# Mapping a minibinder interface on a putative pterin-4-alpha-carbinolamine dehydratase

## The two chains and the site

The target is a putative pterin-4-alpha-carbinolamine dehydratase, possibly one domain of a longer protein. Enzymes of this family help to recycle the tetrahydrobiopterin cofactor.

Target sequence: MNTLNNQPCEACRADAPEVSEQEKESLFPQIPEWIQVEEDGVEKLQRHFSFRNFEQALAFTNQVGQLAEREGHHPAILTEYGKVTVTWWTHKINGLHRNDFICAAKTDTLLDQ

The binder is a minibinder of 77 residues.

Starting binder sequence: DPRLRIYVPISPESEVGRALLRLLEAGSNDVDEIVELLADNPNFRAYLDDGYYAESVDIDQRNPDGLFVPLDLRKRQ

Backbone model:
């Protein structure tokens, strides 16, 4: 079984194709807690994380930020009282790249720590 | 913009997935019934708590293992 969370992010060229609908069929089962959202024609991966309070939400936010720096790929992070919403997509292609799925899977592993 | 499209992936082997597939086979697309099946999904719940409602829903099975629920959400003012 290929595990997305063990793969490094790849360099992404501006002309890289978005992941196909066929590829999504094998990728989404590996990140079952994530949904796809579409904003202004741009497909993105999103997950809502719940926490007891703002301190825990902020700590998780910082972990996601550190992951993003290690991978060289960055999400949108919305931190609210008891909730963090993480959204991954690739600006360079205005859509979803395999890196977004890799980073979503790695985001999930932060909950084990 | 008050309009948002989301796609919720569902395992076809889950209790919810099996119920959705029965609806698909029956040709049913009742918005309220599908929304009720998704009511406990944390991502959908988060949007409901933020004041969104499902304007339309569909059941999309891309292959035997690929089941999605596309929803068009609109935010109440």
């Amino acid at each position: 079984m290929n595990t997305l969370n063990n793969q490094p992010c790849e360099a992404c060229r501006a002309d890289a194709p978005e992941v196909s609908e066929q590829e999504k069929e094998s990728l989404f089962p590996q990140i079952p807690e994530w949904i796809q959202v579409e904003e202004d024609g741009v497909e993105k991966l999103q997950r809502h994380f719940s926490f007891r309070n703002f301190e825990q939400a902020l700590a998780f936010t910082n972990q996601v930020g550190q992951l993003a720096e290690r991978e060289g790929h960055h999400p949108a992070i919305l931190t609210e009282y008891g909730k963090v919403t993480v959204t991954w997509w690739t600006h360079k292609i205005n859509g979803l790249h395999r890196n977004d799925f890799i980073c979503a899977a790695k985001t999930d592993t932060l909950l084990d720590q | 913009d008050p309009r948002l499209r989301i796609y919720v992936p569902i395992s076809p082997e889950s209790e919810v997935g099996r119920a959705l597939l029965r609806l698909l086979e029956a040709g049913s697309n009742d918005v309220d019934e599908i929304v009720e099946l998704l009511a406990d999904n944390p991502n959908f719940r988060a949007y409901l708590d933020d004041g969104y409602y499902a304007e339309s829903v569909d059941i999309d099975q891309r292959n035997p293992d690929g089941l999605f629920v596309p929803l068009d959400l609109r935010k109440r003012q």

Every structure and every outcome described here is computed by a structure prediction model, and none has been tested at the bench.

The site on the target combines three kinds of surface. Helical residues E21, K24, E25, F28 and P29 form one side, with two glutamates close to an aromatic ring. The strand residues I35, Q36, V37 and E38 offer an exposed backbone and two nonpolar side chains, and Q46, R47 and H48 lie on a further stretch of strand. The loop residues P32, E33 and W34 complete the site.

The starting binder meets this surface with three elements. Its first strand runs alongside the target's I35 to E38 segment: binder R5 and Y7 make backbone-to-backbone hydrogen bonds with target E38 and Q36, while I6, V8 and P9 pack on nonpolar target residues. In its third helix, N43, A46 and Y47 reach E33, I35, Q46 and H48. In its second and third strands, R62 and N63 engage E21 and E25, and F68 rests on F28.

## Helix 1 and the loop before it

The first variant carries A to E at position 19 of the binder. A19 lies in helix 1 and has no steady contact with the target. Shown here is a binder that, by prediction, underperforms the starting design. E19 touches nothing on the target either, but elsewhere P9 loses its packing on W34 and R62 shifts its packing from E25 to E21. One possible reason is charge, since the swap adds a negative side chain to a binder whose target surface is rich in glutamate. The starting design remains the working design.

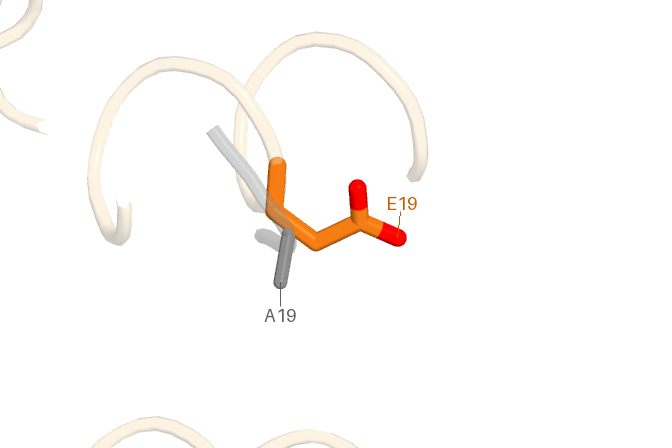
Close-up of A19E in the binder, with the old side chain gray and the new one orange; no target residue is close enough to be drawn. Here and below, any dashes link polar atoms that lie close in one sampled model; the text follows the consensus of the predictions, so the two can differ.

The next variant changes S to G at position 11, in the loop between the first strand and helix 1. S11 makes no steady contact with the target. S11G on this target is a probable impairment, and a large one. The model finds no reliable placement for the variant, so its contacts cannot be read. Because glycine is the most flexible residue, the swap may loosen the loop, though the contacts themselves offer no explanation. The working design is unchanged.

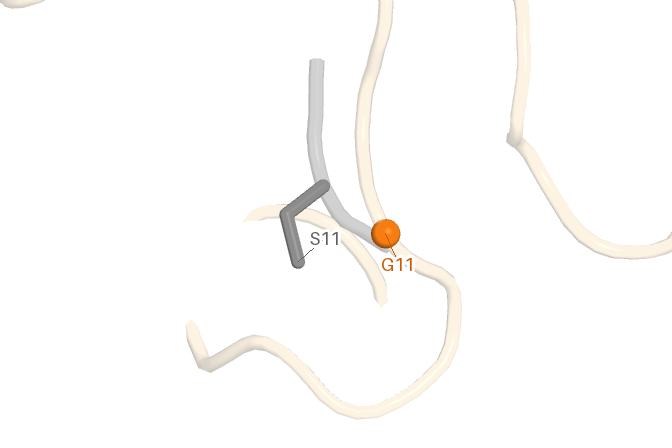
Close-up of S11G in the binder loop; no target residue is close enough to be drawn.

## Strand 1 and the start of helix 3

Two swaps come together in the next variant: Y to M at position 7 and, again, A to E at position 19. Y7 sits in the first strand, where its backbone hydrogen-bonds with the backbone of target Q36, and its side chain packs on Q36 and hydrogen-bonds to E38. A19 still touches nothing. The predicted grip of this variant on the target tightens. M7 keeps the backbone hydrogen bond and the packing on Q36, gives up the bond to E38, and now also packs on F28. Around it, Y47 packs on V37 instead of H48, and F68 gains contact with E25. Since A19E alone is predicted to weaken the starting design, the gain points to M7, whose flexible, nonpolar side chain plausibly suits the aromatic F28. Both swaps enter the working design.

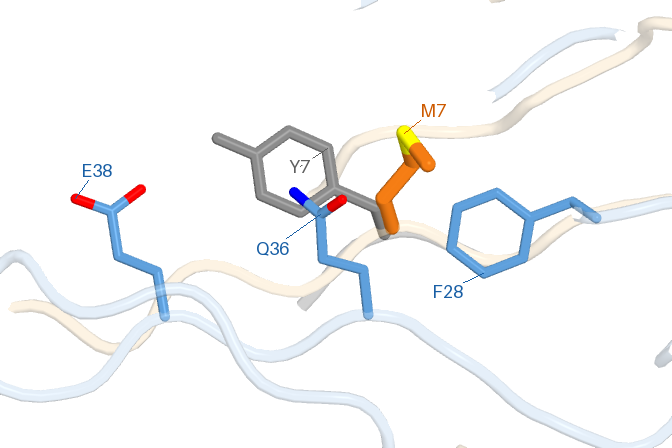
Close-up of Y7M in the binder's first strand, with target residues F28, Q36 and E38 in blue.

Another pair follows: D to L at position 1 and P to G at position 9. D1 is in the terminal loop and has no steady contact. P9, at the end of the first strand, packs on target residues F28, W34 and I35. With both swaps in place, the binder is predicted to fall far behind the working design. L1 still touches nothing, and G9 has lost all three of P9's contacts, while Y47 regains packing on H48. The likeliest reason is the missing nonpolar side chain at position 9, but the two swaps are not separated here. Neither is kept.

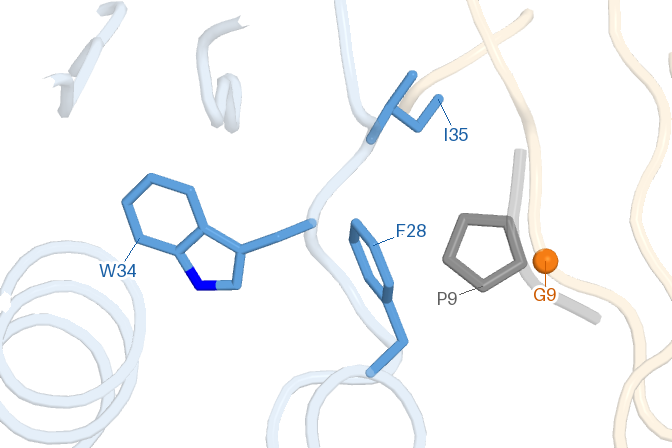
Close-up of P9G in the binder, with target residues F28, W34 and I35 in blue.

Attention moves to helix 3 with N to Y at position 43. N43 is a compact polar anchor: its side chain hydrogen-bonds to the backbone of target E33 and H48 and to the side chain of H48, and it packs on I35. Swapping in tyrosine is expected to leave a much weaker binder of the target. The model gives no trustworthy pose, so no new contacts can be described. Tyrosine is far larger than asparagine, and its bulk may simply not fit between the residues that N43 reaches. The working design keeps N43.

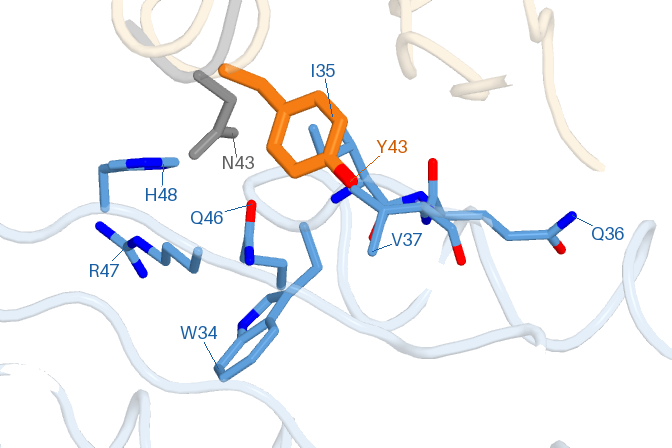
Close-up of N43Y laid onto the earlier design's pose, with target residues W34, I35, Q36, V37, Q46, R47 and H48 in blue.

## The first loop and the outer face of strand 1

The following variant carries E to R at position 13, in the loop leading to helix 1. E13 makes no steady contact with the target. The predicted effect of the swap on binding is neutral. R13 also stays clear of the target, and no other contact changes. A reversal of charge this far from any contact appears to matter little. The swap is not carried forward.

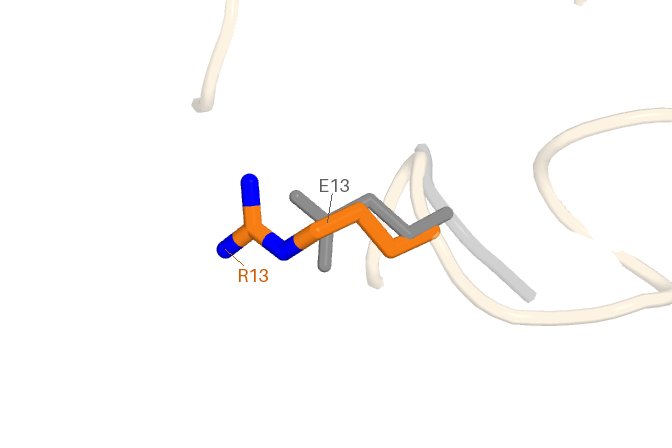
Close-up of E13R in the binder loop; no target residue is close enough to be drawn.

At position 2, near the start of the first strand, P is replaced by R. P2 has no steady contact with the target. Shown here is a binder predicted to outperform the working design. The contacts do not explain why: R2 has no steady partner either, and Y47 even loses its packing on V37. A positive charge may be generally favorable near so acidic a surface, but that is only an inference. P2R joins the working design.

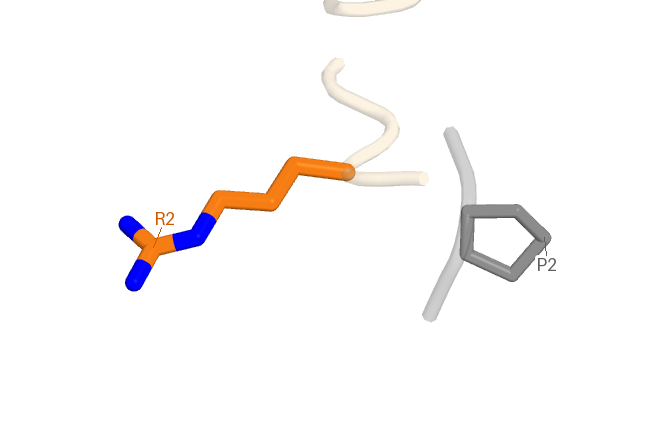
Close-up of P2R, with the old binder laid onto the new pose; no target residue is close enough to be drawn.

Further along the same strand, V changes to S at position 8. V8 packs on target I35. V8S on this target is a probable impairment, again a large one. S8 has only marginal contact with I35, and P9 loses its packing on W34, although R2 now forms a salt bridge with E39. Serine is smaller and more polar than valine, so it probably makes a poor partner for the nonpolar I35. The working design retains V8.

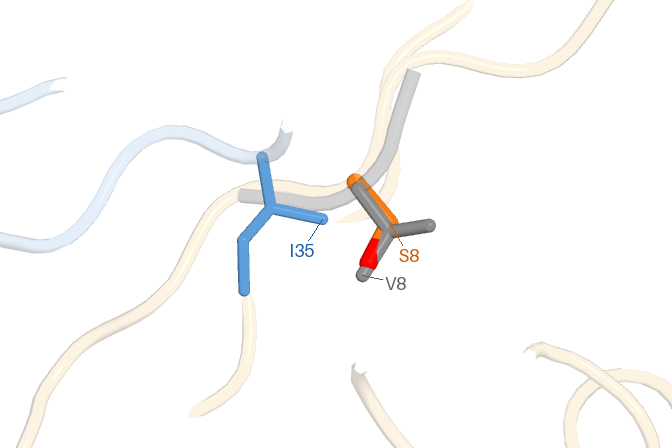
Close-up of V8S in the binder's first strand, with target residue I35 in blue.

## Strand 3, then the core of strand 1

In the third strand, G becomes A at position 66. G66 has no steady contact with the target. The grip of this variant is predicted to tighten. A66 packs on target E25, while F68 gives up its own packing there. The added methyl group is small, yet it may be enough to fill space beside E25 that glycine leaves open. G66A is adopted into the working design.

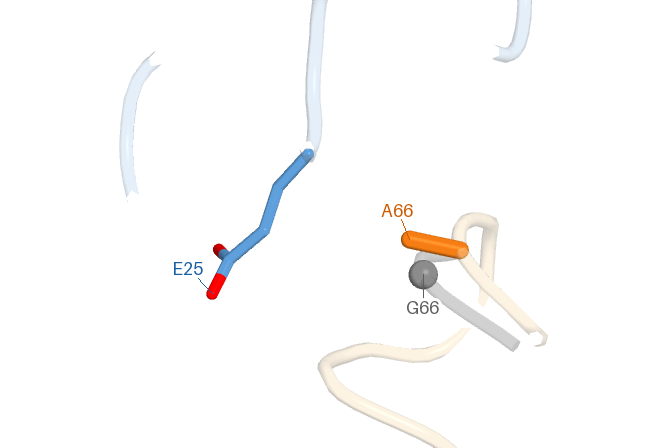
Close-up of G66A in the binder's third strand, with target residue E25 in blue.

The next swap is I to Y at position 6. I6 lies in the first strand, between the backbone-paired residues 5 and 7, and packs on target I35 and V37. With tyrosine in place, the binder is predicted to underperform the working design by a wide margin. No reliable pose emerges, so the fate of those contacts is unknown. Tyrosine is larger than isoleucine and carries a polar hydroxyl, and either feature could disturb a nonpolar contact of this kind. I6 stays.

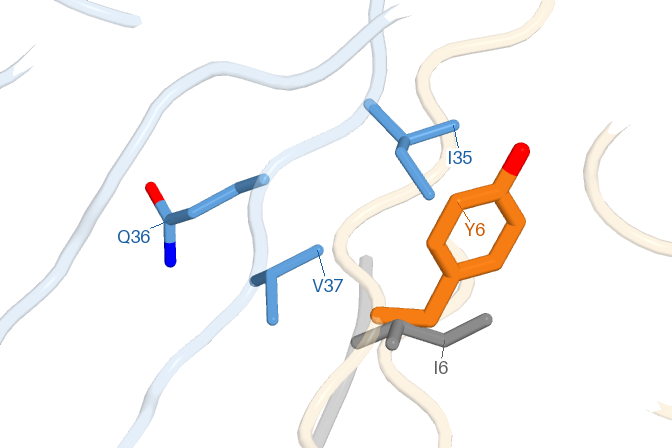
Close-up of I6Y laid onto the earlier design's pose, with target residues I35, Q36 and V37 in blue.

Position 6 is changed again, this time I to E, together with A to I at position 46. I6 packs on I35 and V37 as before, and A46, in helix 3, packs on target H48. Swapping in both is expected to leave a far weaker binder. Once more the model settles on no dependable pose. A charged side chain among nonpolar neighbors is a likely cause, but A46I is never seen alone, so its share of the loss stays open. Both swaps are dropped.

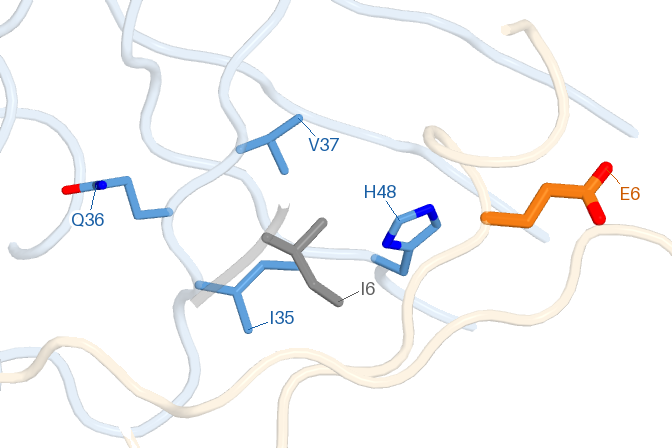
Close-up of I6E laid onto the earlier design's pose, with target residues I35, Q36, V37 and H48 in blue.

## Strand 2 and the adjoining turn

Here R changes to Q at position 62. In the working design, R62 forms salt bridges with target E21 and E25 and packs on E25. The predicted effect of the swap is neutral. Q62 makes only slight contact with E25, and N63 exchanges its hydrogen bond to E25 for packing on the same residue. F68 gains packing on K24 and E25. These new contacts may offset the lost charge pairing. Without a predicted gain, the working design keeps R62.

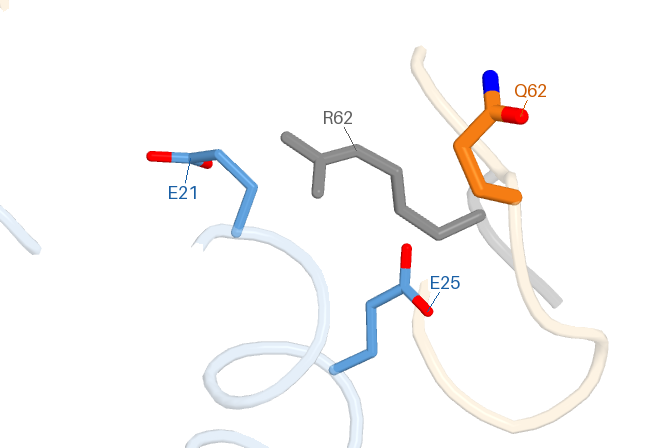
Close-up of R62Q in the binder's second strand, with target residues E21 and E25 in blue.

In the turn that follows, D is replaced by P at position 65. D65 only grazes target P29. Shown here is a variant predicted to match the working design. P65 has no steady contact, N63 loses its hydrogen bond to E25, and F68 gains packing on K24. With so little contact at position 65 to begin with, a small effect is unsurprising. The swap is not taken up.

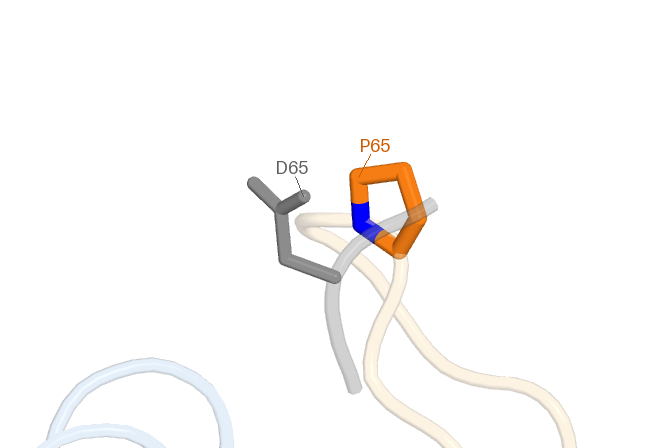
Close-up of D65P in the binder loop; no target residue is close enough to be drawn.

## Position 43 and its surroundings

The design returns to helix 3 with N to T at position 43. N43 still bonds to the backbone of E33 and H48 and to the side chain of H48, and packs on I35. N43T on this target is a probable wash. T43 keeps a hydrogen bond to the backbone of H48 and packs on I35, Q46, R47 and H48, while F68 gains K24. Threonine is compact and can still hydrogen-bond, which may be why it serves about as well. N43 remains in the working design.

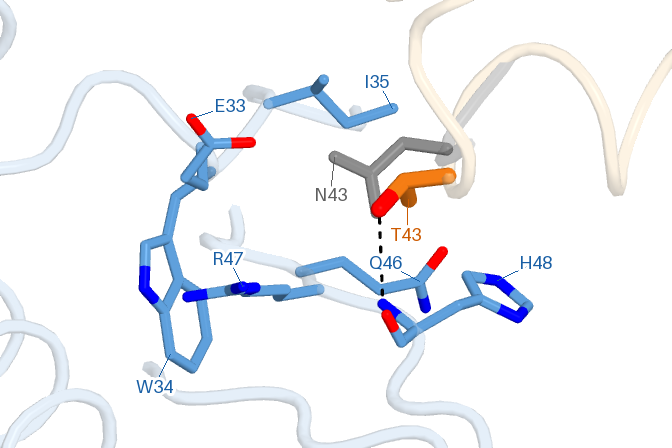
Close-up of N43T in the binder's helix 3, with target residues E33, W34, I35, Q46, R47 and H48 in blue.

The same asparagine then gives way to Q. The starting contacts are those just described. The predicted grip of this variant loosens. Q43 retains hydrogen bonds to both the backbone and the side chain of H48 and packs on I35, R47 and H48, but its bond to the backbone of E33 is gone. Y47 gains packing on I35, and I6 loses it. Glutamine has the same amide on a longer chain, and that extra length may disturb the nearby fit. The working design does not change.

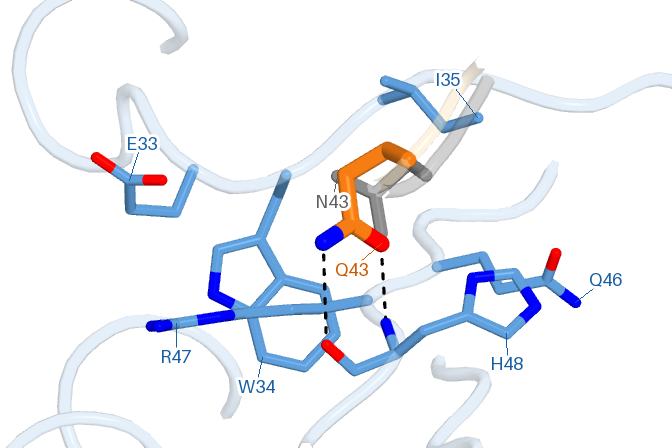
Close-up of N43Q in the binder's helix 3, with target residues E33, W34, I35, Q46, R47 and H48 in blue.

Back in the second strand, R becomes H at position 62, replacing the side chain that bridges to E21 and E25. With histidine in place, the binder is predicted to match the working design. H62 has only faint contact with E25; N63 again trades its hydrogen bond for packing on E25, and F68 also packs there. As with glutamine, neighboring contacts may make up for the lost salt bridges. R62 is kept.

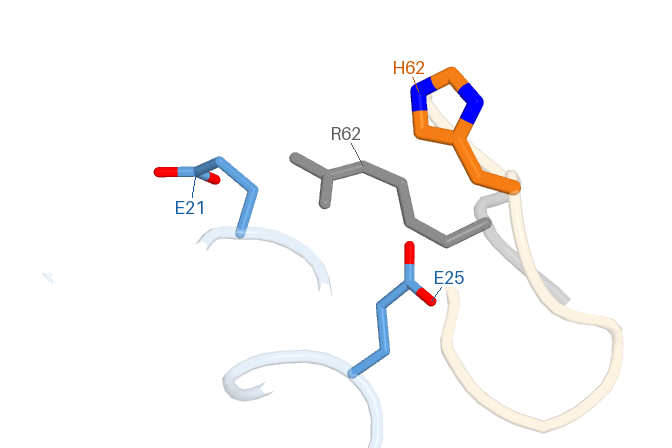
Close-up of R62H in the binder's second strand, with target residues E21 and E25 in blue.

At position 8 of the first strand, V is swapped for I. V8 packs on target I35. Swapping in isoleucine is expected to leave an equally good binder of the target. I8 packs on I35 just as valine does, and no other contact changes. The two side chains are both branched and nonpolar, so the similarity is easy to accept. V8 stays in the working design.

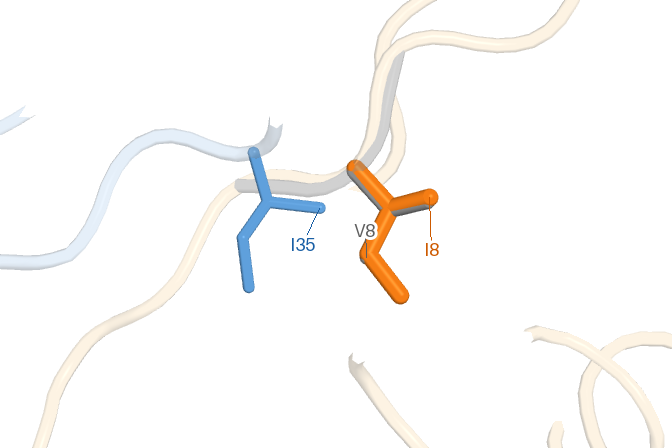
Close-up of V8I in the binder's first strand, with target residue I35 in blue.

A paired variant combines L to V at position 37 with N to H at position 43. L37, in helix 2, has no steady contact with the target; N43 has its usual bonds to E33 and H48 and its packing on I35. The predicted effect of the pair is neutral. V37 on the binder touches nothing on the target. H43 keeps a hydrogen bond to the backbone of E33 and packs on E33 and I35, but loses H48. Y47 gains I35, and F68 gains K24 and E25. These gains may balance the loss, though the pair cannot show what either swap does alone. Neither is carried forward.

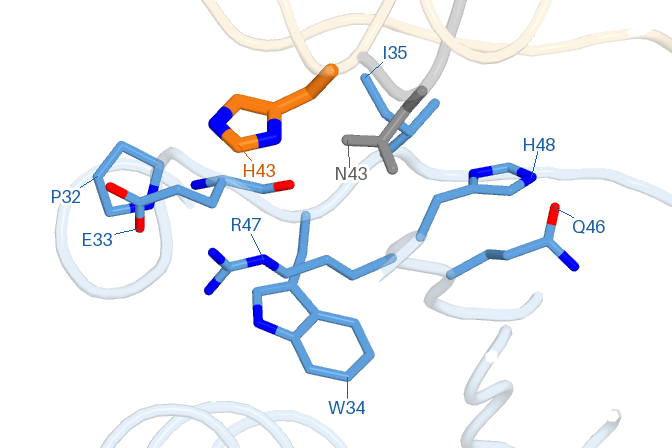
Close-up of N43H in the binder's helix 3, with target residues P32, E33, W34, I35, Q46, R47 and H48 in blue.

## The aromatic contact of strand 3

At position 68 of the third strand, F is replaced by K. F68 packs on target F28. Shown here is a variant predicted to underperform the working design. K68 forms a salt bridge with E25, but the packing on F28 disappears, and R62 loses both its salt bridge with E21 and its packing on E25. The new charge pairing probably does not repay the lost aromatic contact and the weakened hold of R62. F68 is retained.

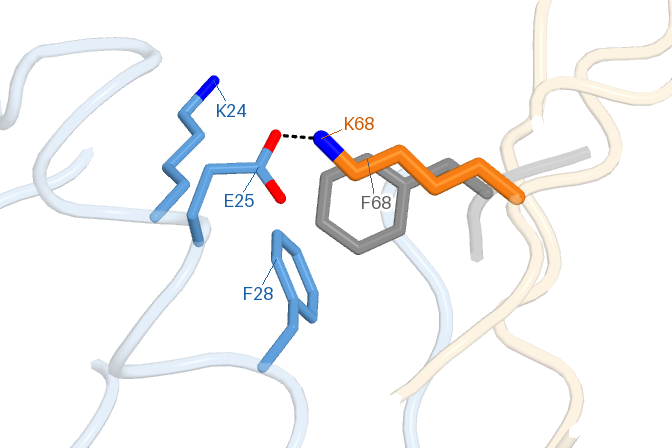
Close-up of F68K in the binder's third strand, with target residues K24, E25 and F28 in blue.

## The resulting design

The best design overall is therefore the working design that carries P2R, Y7M, A19E and G66A. It is predicted to be far better than the starting binder, and its modelled interface is confident.

Final binder sequence: DRRLRIMVPISPESEVGRELLRLLEAGSNDVDEIVELLADNPNFRAYLDDGYYAESVDIDQRNPDALFVPLDLRKRQ

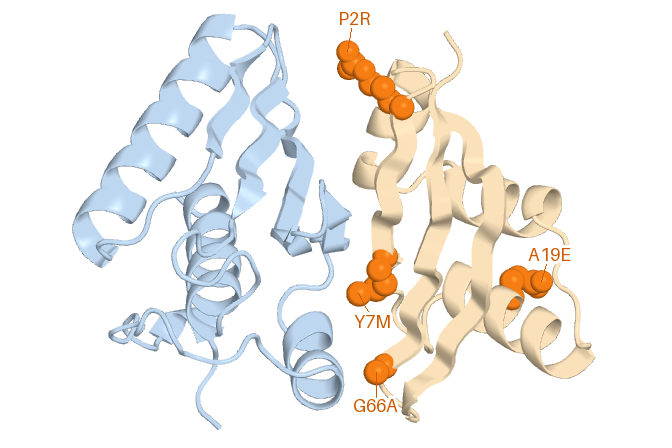
The whole final complex, with the target pale blue, the binder pale orange, and the side chains that differ from the start shown as orange spheres.

## What this target wants from a binder

The predictions favor a first strand that pairs with the target's I35 to E38 segment and presents nonpolar side chains. Position 6 favors isoleucine against I35 and V37; tyrosine is strongly disfavored, and so is glutamate, though the latter was seen only alongside A46I. Position 8 accepts valine or isoleucine but not serine. Position 7 favors methionine, which reaches F28, over tyrosine. Proline at position 9 covers F28, W34 and I35, and glycine there is best avoided, with the caution that it was seen only together with D1L.

Position 43 of helix 3 calls for a compact side chain that can hydrogen-bond near E33 and H48. Asparagine and threonine are predicted to serve equally well, and histidine is tolerated when paired with L37V. Glutamine is worse and tyrosine much worse.

Near the acidic helix, a nonpolar aromatic at position 68 is favored over lysine, and alanine at position 66 over glycine. Arginine at position 62 makes salt bridges with E21 and E25, yet glutamine and histidine are predicted to do as well, so those bridges look replaceable.

Positions without contacts still deserve care. Arginine at position 2 is favored and glycine at position 11 strongly disfavored, for reasons the contacts do not show. Glutamate at position 19 is unfavorable alone in the starting binder and is present in the best design only in company with M7, so it is better regarded as tolerated than as recommended.